Editing a nanobody against a DUF4406 protein

Our target is a DUF4406 domain-containing protein, with this sequence: MKKLFISQPMRGLSDKEILKTREEIRVRAEKAIGEPVELIDSFIEDYPGEINKSIPVWYLGKSIQLLSQADIAYFGGDWRNARGCRIEYEIADKYEIKIIEE

Its site combines helices, a short strand and loops, and we approach it with this nanobody: EVQLVESGGGVVQPGRSLRLSCAASGFTISDFGIHWVRQAPGKGLEWIGNIRSDGSTNYNPSLKSLVTISRDDSTNTLYLQMNSLRAEDTAIYYCARAPSFPNSNYEFDYWGKGTLVTVSS

Predicted structure:
Amino acid sequence: MKKLFISQPMRGLSDKEILKTREEIRVRAEKAIGEPVELIDSFIEDYPGEINKSIPVWYLGKSIQLLSQADIAYFGGDWRNARGCRIEYEIADKYEIKIIEE
Amino acid sequence: EVQLVESGGGVVQPGRSLRLSCAASGFTISDFGIHWVRQAPGKGLEWIGNIRSDGSTNYNPSLKSLVTISRDDSTNTLYLQMNSLRAEDTAIYYCARAPSFPNSNYEFDYWGKGTLVTVSS
Repeated sequence: MKKLFISQPMRGLSDKEILKTREEIRVRAEKAIGEPVELIDSFIEDYPGEINKSIPVWYLGKSIQLLSQADIAYFGGDWRNARGCRIEYEIADKYEIKIIEE
Repeated sequence: EVQLVESGGGVVQPGRSLRLSCAASGFTISDFGIHWVRQAPGKGLEWIGNIRSDGSTNYNPSLKSLVTISRDDSTNTLYLQMNSLRAEDTAIYYCARAPSFPNSNYEFDYWGKGTLVTVSS
């Protein structure tokens, strides 16, 4: 089963809103690909831990590790205006991970 | 308007315990992840732990035996229990809101102003 990485803005969204959007994206991606996909679990259970200058950069690093598992990267929502999404897009593009864009 | 207000800080002696509160308004605290983060003088931010919307908790392993995070949904309030306090626990303690399921676009979108804890004999 192909593994799908989802990149989307999350600022201001509740857990319910995020989970709903992820399910909607799964359905759209399966239609576009013509086969079932497995969502990569985006729960970053690791913690920033030690003293960090930038917690957002720490989470971006963990997210890039998840992107390494992807057969397909889906970029949803207003991703073009989200810093983390744009960086993930550049990585997916340059390292030739298949991209689907909204 | 979304607000987080920490309280319960102060001067405490080493070895004592202290409970900090984080009162939330403008949102339901159980819909988000809420985190405790601290900043010692002249240092960067150190993550203490969180509580997820489902009530599960995660802790910085170096602090795990000394802290407990809990939430009271009826008062929309988050708590940090700290035990066996040491001088190195002197810091400004913040609560911060984020989704429970973080990824690269994960940000703490609202922070409290912090409450100072000074551990001093």

The site offers nonpolar residues such as Ile44 and Tyr59, charged ones such as Asp15 and Glu88, and exposed backbone. The binder meets it mainly through CDR3, its third antigen-binding loop. Numbering is sequential along each chain, not by an antibody scheme. Every structure and outcome here is computed, not measured. We compare each mutant with the baseline, the best design so far.

Would you say that proline 102 to leucine, in CDR3, pushes affinity up or down? Up, the prediction says. Proline rests against the target's Ile44 and Tyr59, while leucine also reaches Ser42, Lys62, Ser63 and Leu66 and hydrogen bonds to Ser42, backbone to backbone. Both the longer side chain and the backbone NH, which proline lacks, plausibly help. This mutant becomes the baseline.

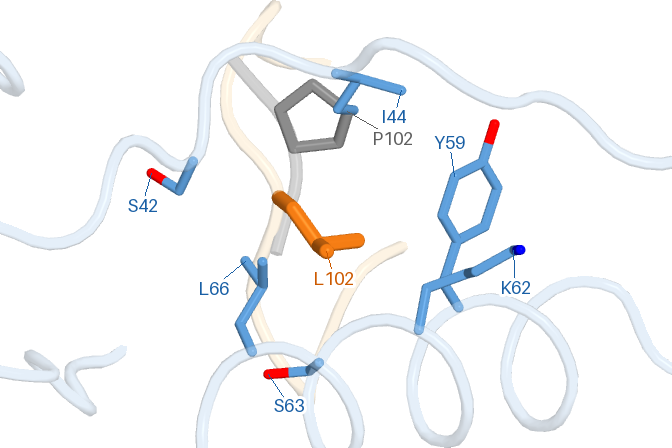
Proline 102 to leucine, with the old side chain gray, the new one orange, and target residues including Ile44, Tyr59 and Leu66 blue. Only one of the repeated predictions is pictured each time, with dashes for its possible hydrogen bonds; only those that persist from model to model count as bonds in the text.

In which direction do asparagine 103 to glycine and serine 104 to glycine together push binding? Upward, as modelled. Position 103 trades contact with the target's Met10 for backbone hydrogen bonds to Gln8, Arg22 and Ser63. Position 104 releases the target's Gly84 and Cys85 and now bonds to Glu88 through its backbone. Glycines may let the loop settle closer. Both edits enter the baseline.

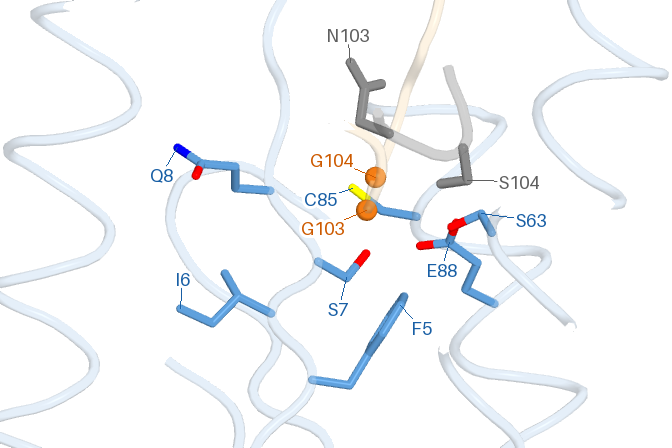
Asparagine 103 and serine 104 to glycine, with target Gln8, Ser63 and Glu88.

Is binding worse or better with leucine 102 to proline plus asparagine 105 to aspartate? Far worse, by prediction. Proline gives up the backbone bonds to the target's Arg22 and Ser42 and most of leucine's packing, while Asp105 retains only contact with the target's Ala82. This pair alone cannot apportion the blame, and the baseline stands.

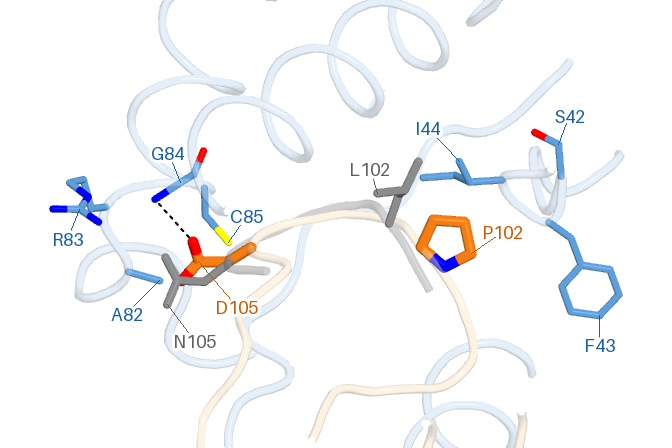
Leucine 102 to proline and asparagine 105 to aspartate, with target Ser42, Ile44 and Ala82.

Does phenylalanine 32 to arginine, in CDR1, improve recognition? No, predicted recognition probably worsens. The ring lies against the target's Leu13 and Ser14, whereas arginine only grazes Asp15. Opposite charges yield no salt bridge here to repay the lost packing, and we keep phenylalanine.

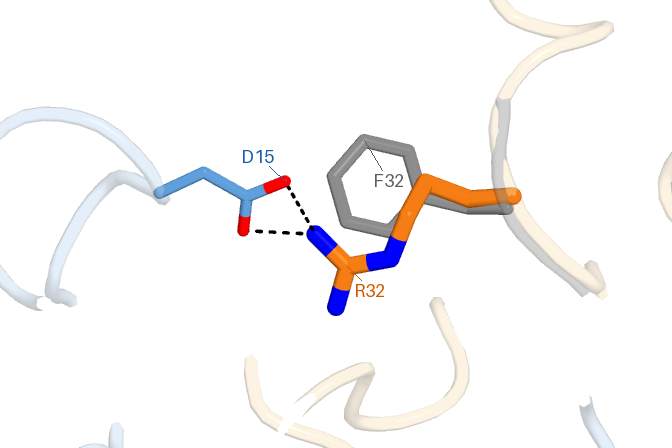
Phenylalanine 32 to arginine near target Asp15, with the old binder laid onto the new pose.

Do leucine 102 to glycine and glycine 103 to alanine damage binding? They do; computed binding suffers greatly. Gly102 still bonds to the target's Ser42 but supplies none of leucine's packing. Ala103 touches the target's Phe5 and forfeits the bonds to Gln8 and Arg22. Either loss could matter, and neither edit stays.

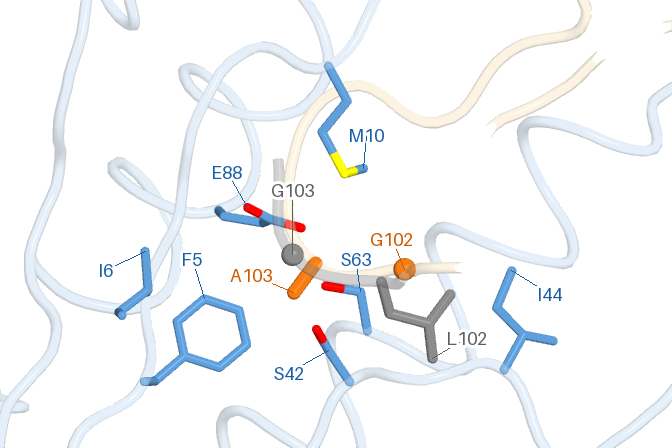
Leucine 102 to glycine and glycine 103 to alanine, with target Phe5, Ser42 and Ser63.

Does glycine 104 to valine strengthen or weaken the complex? It weakens the modelled complex severely. Valine presses against the target's Gly84 and Cys85, but the backbone bond to Glu88 disappears. A branched side chain may be too bulky for this turn, so glycine remains.

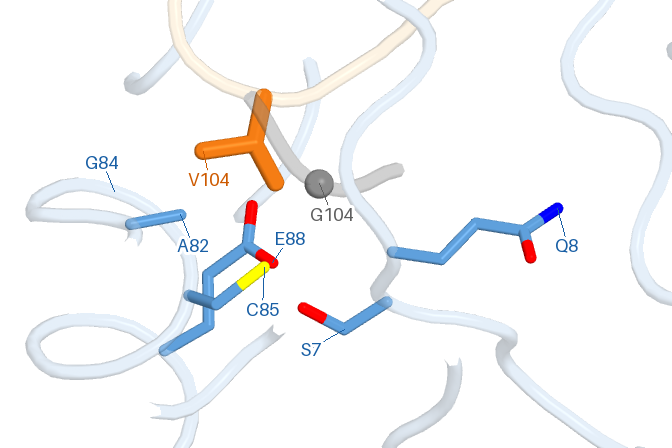
Glycine 104 to valine, with target Gly84, Cys85 and Glu88.

What is your view of glycine 104 to asparagine: affinity up or down? Down, in the prediction. This polar side chain also meets the target's Gly84 and Cys85 at the expense of the Glu88 bond, suggesting that valine's greasiness is not the whole problem. The baseline holds.

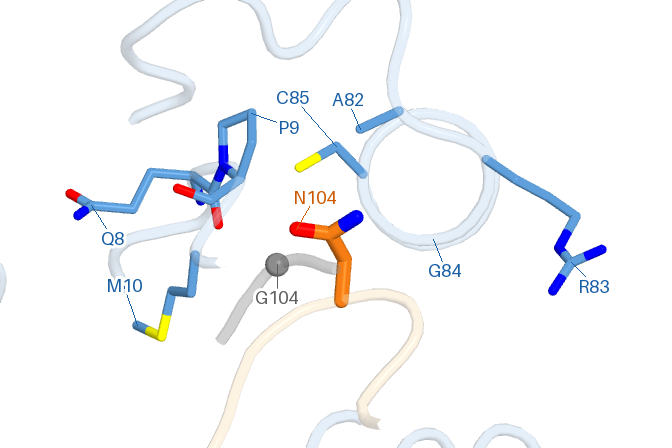
Glycine 104 to asparagine, with target Gln8, Gly84 and Cys85.

Which way does glycine 104 to serine push binding? Downward, as computed. Restoring the original residue adds a hydrogen bond to the backbone of the target's Cys85, yet again loses Glu88. This reversal isolates half of the earlier glycine pair: with Gly103 present, the binder's Gly104 earns its place.

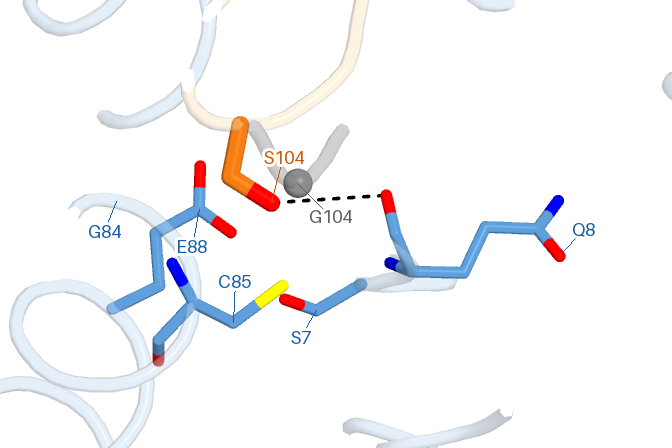
Glycine 104 to serine, with target Gly84, Cys85 and Glu88.

Is binding worse or better with serine 53 to glutamate, in CDR2? It is predicted to be worse. Serine hydrogen bonds to the target's Asp15, while glutamate merely brushes Asp15 and Lys16. Replacing a small donor with a negative charge beside an aspartate is the likely cost, and serine stays.

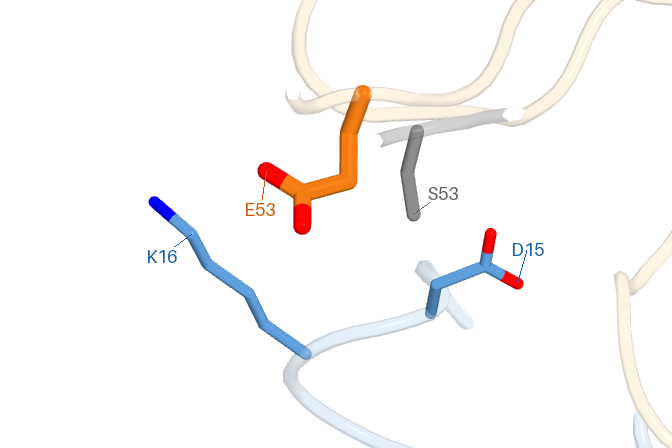
Serine 53 to glutamate, with target Asp15 and Lys16.

Does leucine 102 to proline, on its own, improve recognition? No, modelled recognition falls sharply. Packing shrinks to the target's Ser42 and Ile44, and the position's backbone bonds vanish. The binder's neighbouring Gly103 also loses its bonds to target Gln8, Arg22 and Ser63, so proline's rigid ring appears to disturb more than its own position. We keep leucine.

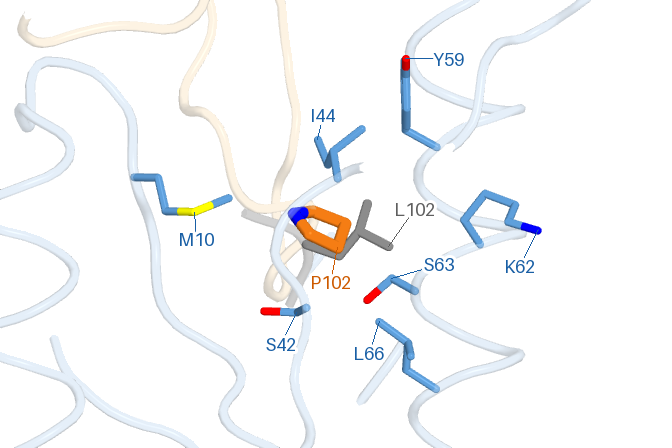
Leucine 102 to proline, with target Ser42, Ile44 and Tyr59.

Now judge for yourself: do leucine 102 to alanine and aspartate 109 to histidine harm binding? They do; predicted binding suffers. Alanine keeps the bonds to the target's Ser42, but its packing extends only to Ile44. Histidine, later in CDR3, stays against the target's Arg11 and drops the bond to Gly12. Both may contribute, and neither is kept.

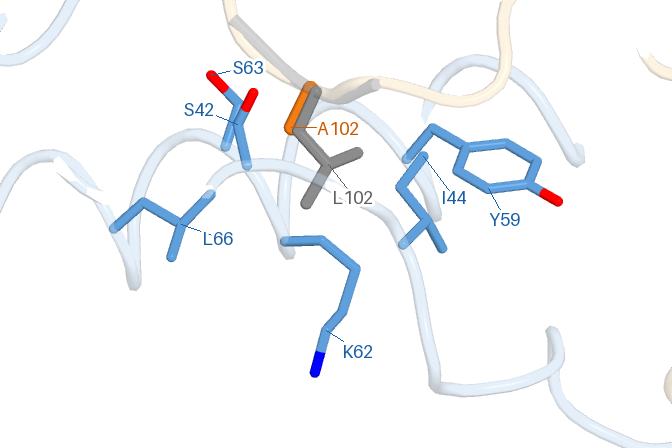
Leucine 102 to alanine, with target Ser42, Ile44 and Leu66.

Does asparagine 105 to aspartate alone strengthen or weaken the complex? It strengthens it, by prediction. Aspartate preserves the bonds to the backbones of the target's Gln8 and Gly84 and the contact with Ala82. It loses the bond to the target's Arg83, and the binder's Glu107 loses its salt bridge to target Arg11, so the contacts do not explain the gain. This mutant becomes the baseline, and it points to proline as the trouble when these edits came together.

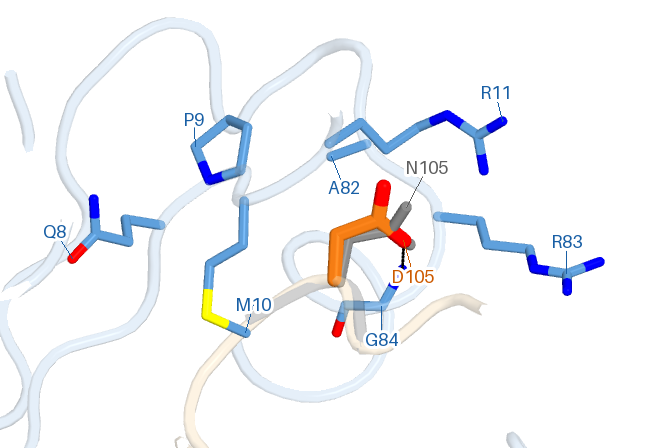
Asparagine 105 to aspartate, with target Gln8, Ala82, Arg83 and Gly84.

Would you expect glycine 103 to alanine to move affinity up or down? Far down, as computed. The added methyl meets the target's Phe5, but the backbone bonds to Gln8 and Arg22 go, leaving the one to Ser63. The loop seems to need glycine's small size or unusual backbone freedom here, so glycine stays.

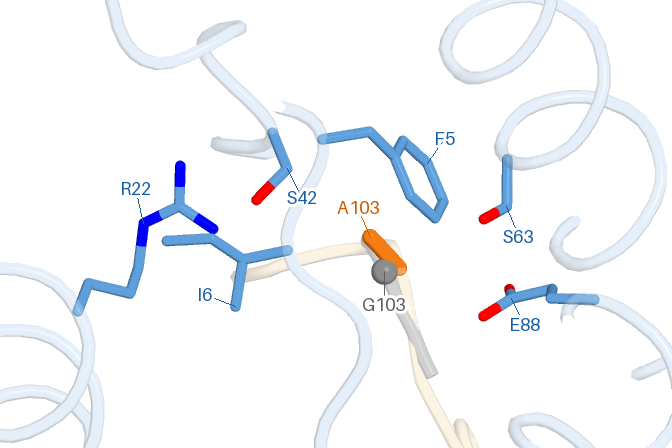
Glycine 103 to alanine, with target Phe5, Arg22 and Ser63.

In which direction does serine 100 to methionine, in CDR3, push binding? Steeply downward, in the model. Methionine keeps the backbone bonds to the target's Asp15 and Ile44 but has no hydroxyl to offer Asp15. Binder residues 102 and 103 also let go of the target's Arg22. New salt bridges elsewhere evidently fail to compensate, and we retain serine.

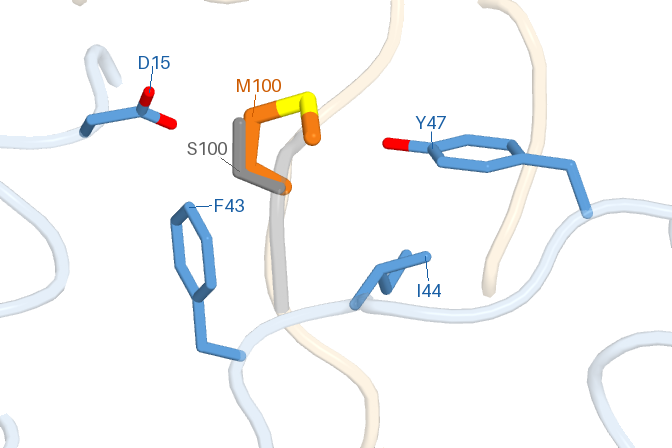
Serine 100 to methionine, with target Asp15, Phe43 and Ile44.

Is binding worse or better with aspartate 109 to threonine? Worse, the prediction says. Aspartate hydrogen bonds to the backbone of the target's Gly12, while threonine scarcely reaches Arg11. The carboxylate may anchor this end of CDR3, and it stays.

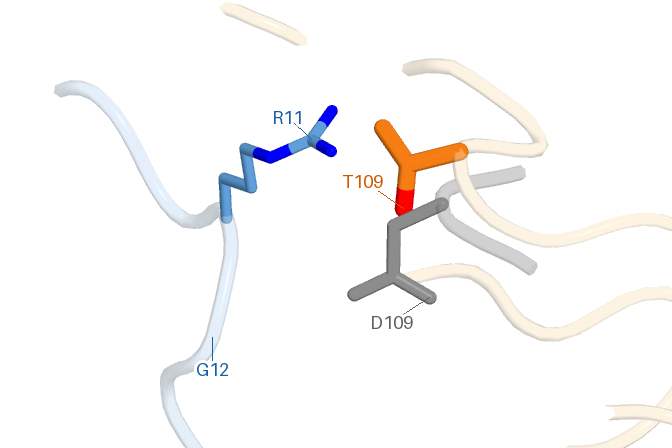
Aspartate 109 to threonine, with target Arg11 and Gly12.

Do asparagine 58 to phenylalanine, in CDR2, and aspartate 109 to serine improve recognition? No, computed recognition worsens. Phenylalanine lies against the target's Tyr47 but cannot hydrogen bond to it as asparagine does. Serine bonds to the target's Arg11 in place of Gly12. We cannot separate their effects, and the baseline is unchanged.

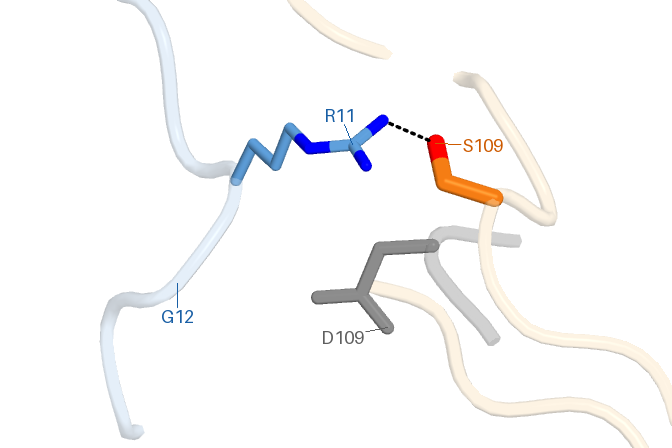
Aspartate 109 to serine, with target Arg11 and Gly12.

With Asp105 now in the binder, does glycine 104 to asparagine damage binding? It does; predicted binding suffers badly. Asparagine hydrogen bonds to the target's Ser7 and Cys85, yet the Glu88 bond goes, as does the binder framework's backbone pairing of Leu45 with target Asn52. Local gains may come at the price of overall fit, so we keep glycine.

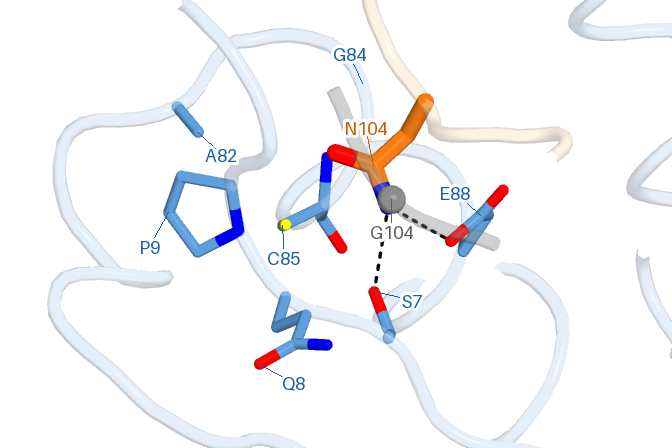
Glycine 104 to asparagine, with target Ser7, Cys85 and Glu88.

Do arginine 52 to phenylalanine, in CDR2, and aspartate 105 to leucine strengthen or weaken the complex? They weaken it greatly, as modelled. Phenylalanine rests on the target's Phe43 and Ile44 without arginine's hydrogen bonds to Ile44 and Tyr47. Leucine touches the target's Gly84 without the bonds to Gln8 and Gly84. Both exchange polar links for nonpolar contact; either could be responsible, and neither stays.

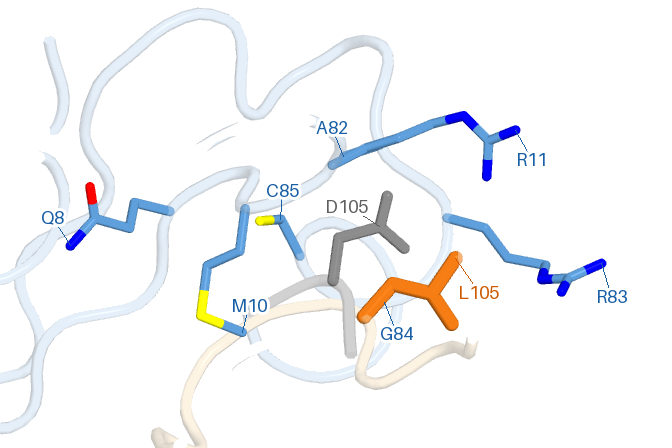
Aspartate 105 to leucine, with target Gln8, Ala82 and Gly84.

The best design carries Leu102, Gly103, Gly104 and Asp105. It is predicted to bind far better than the starting nanobody, through a confidently modelled interface.

Its sequence is: EVQLVESGGGVVQPGRSLRLSCAASGFTISDFGIHWVRQAPGKGLEWIGNIRSDGSTNYNPSLKSLVTISRDDSTNTLYLQMNSLRAEDTAIYYCARAPSFLGGDYEFDYWGKGTLVTVSS

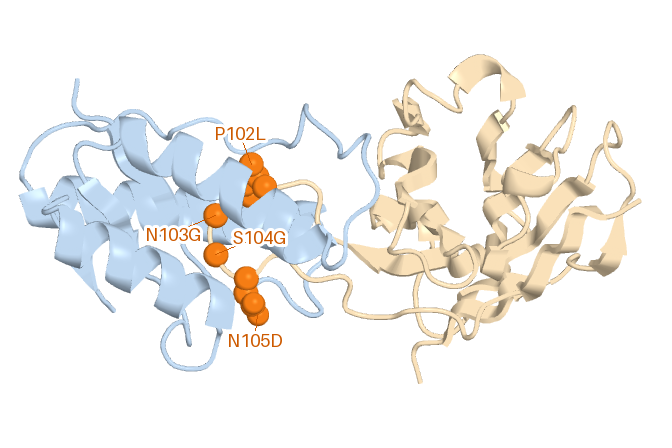
The final complex, with the target pale blue, the binder pale orange, and side chains that differ from the start as orange spheres.

What, then, does this target want? The predictions favor a CDR3 that brings its backbone close to the site. At binder position 102 they favor leucine, which reaches the target's Ile44, Tyr59 and Leu66 while leaving its backbone free to pair with Ser42. They favor glycines at 103 and 104, whose backbones bond to the target's Gln8, Arg22, Ser63 and Glu88, and aspartate over asparagine at 105.

Around that core, they favor keeping the binder's small hydroxyl donors Ser53 and Ser100 beside target Asp15, its Asp109 beside target Gly12, and probably its aromatic Phe32. The binder's polar Arg52 and Asn58 hold target Tyr47, though each is tested only in a paired edit. The predictions argue against proline at 102, and less directly against small residues there. They also argue against every side chain tried at 103 and 104, glutamate facing target Asp15, and trading established hydrogen bonds for nonpolar bulk.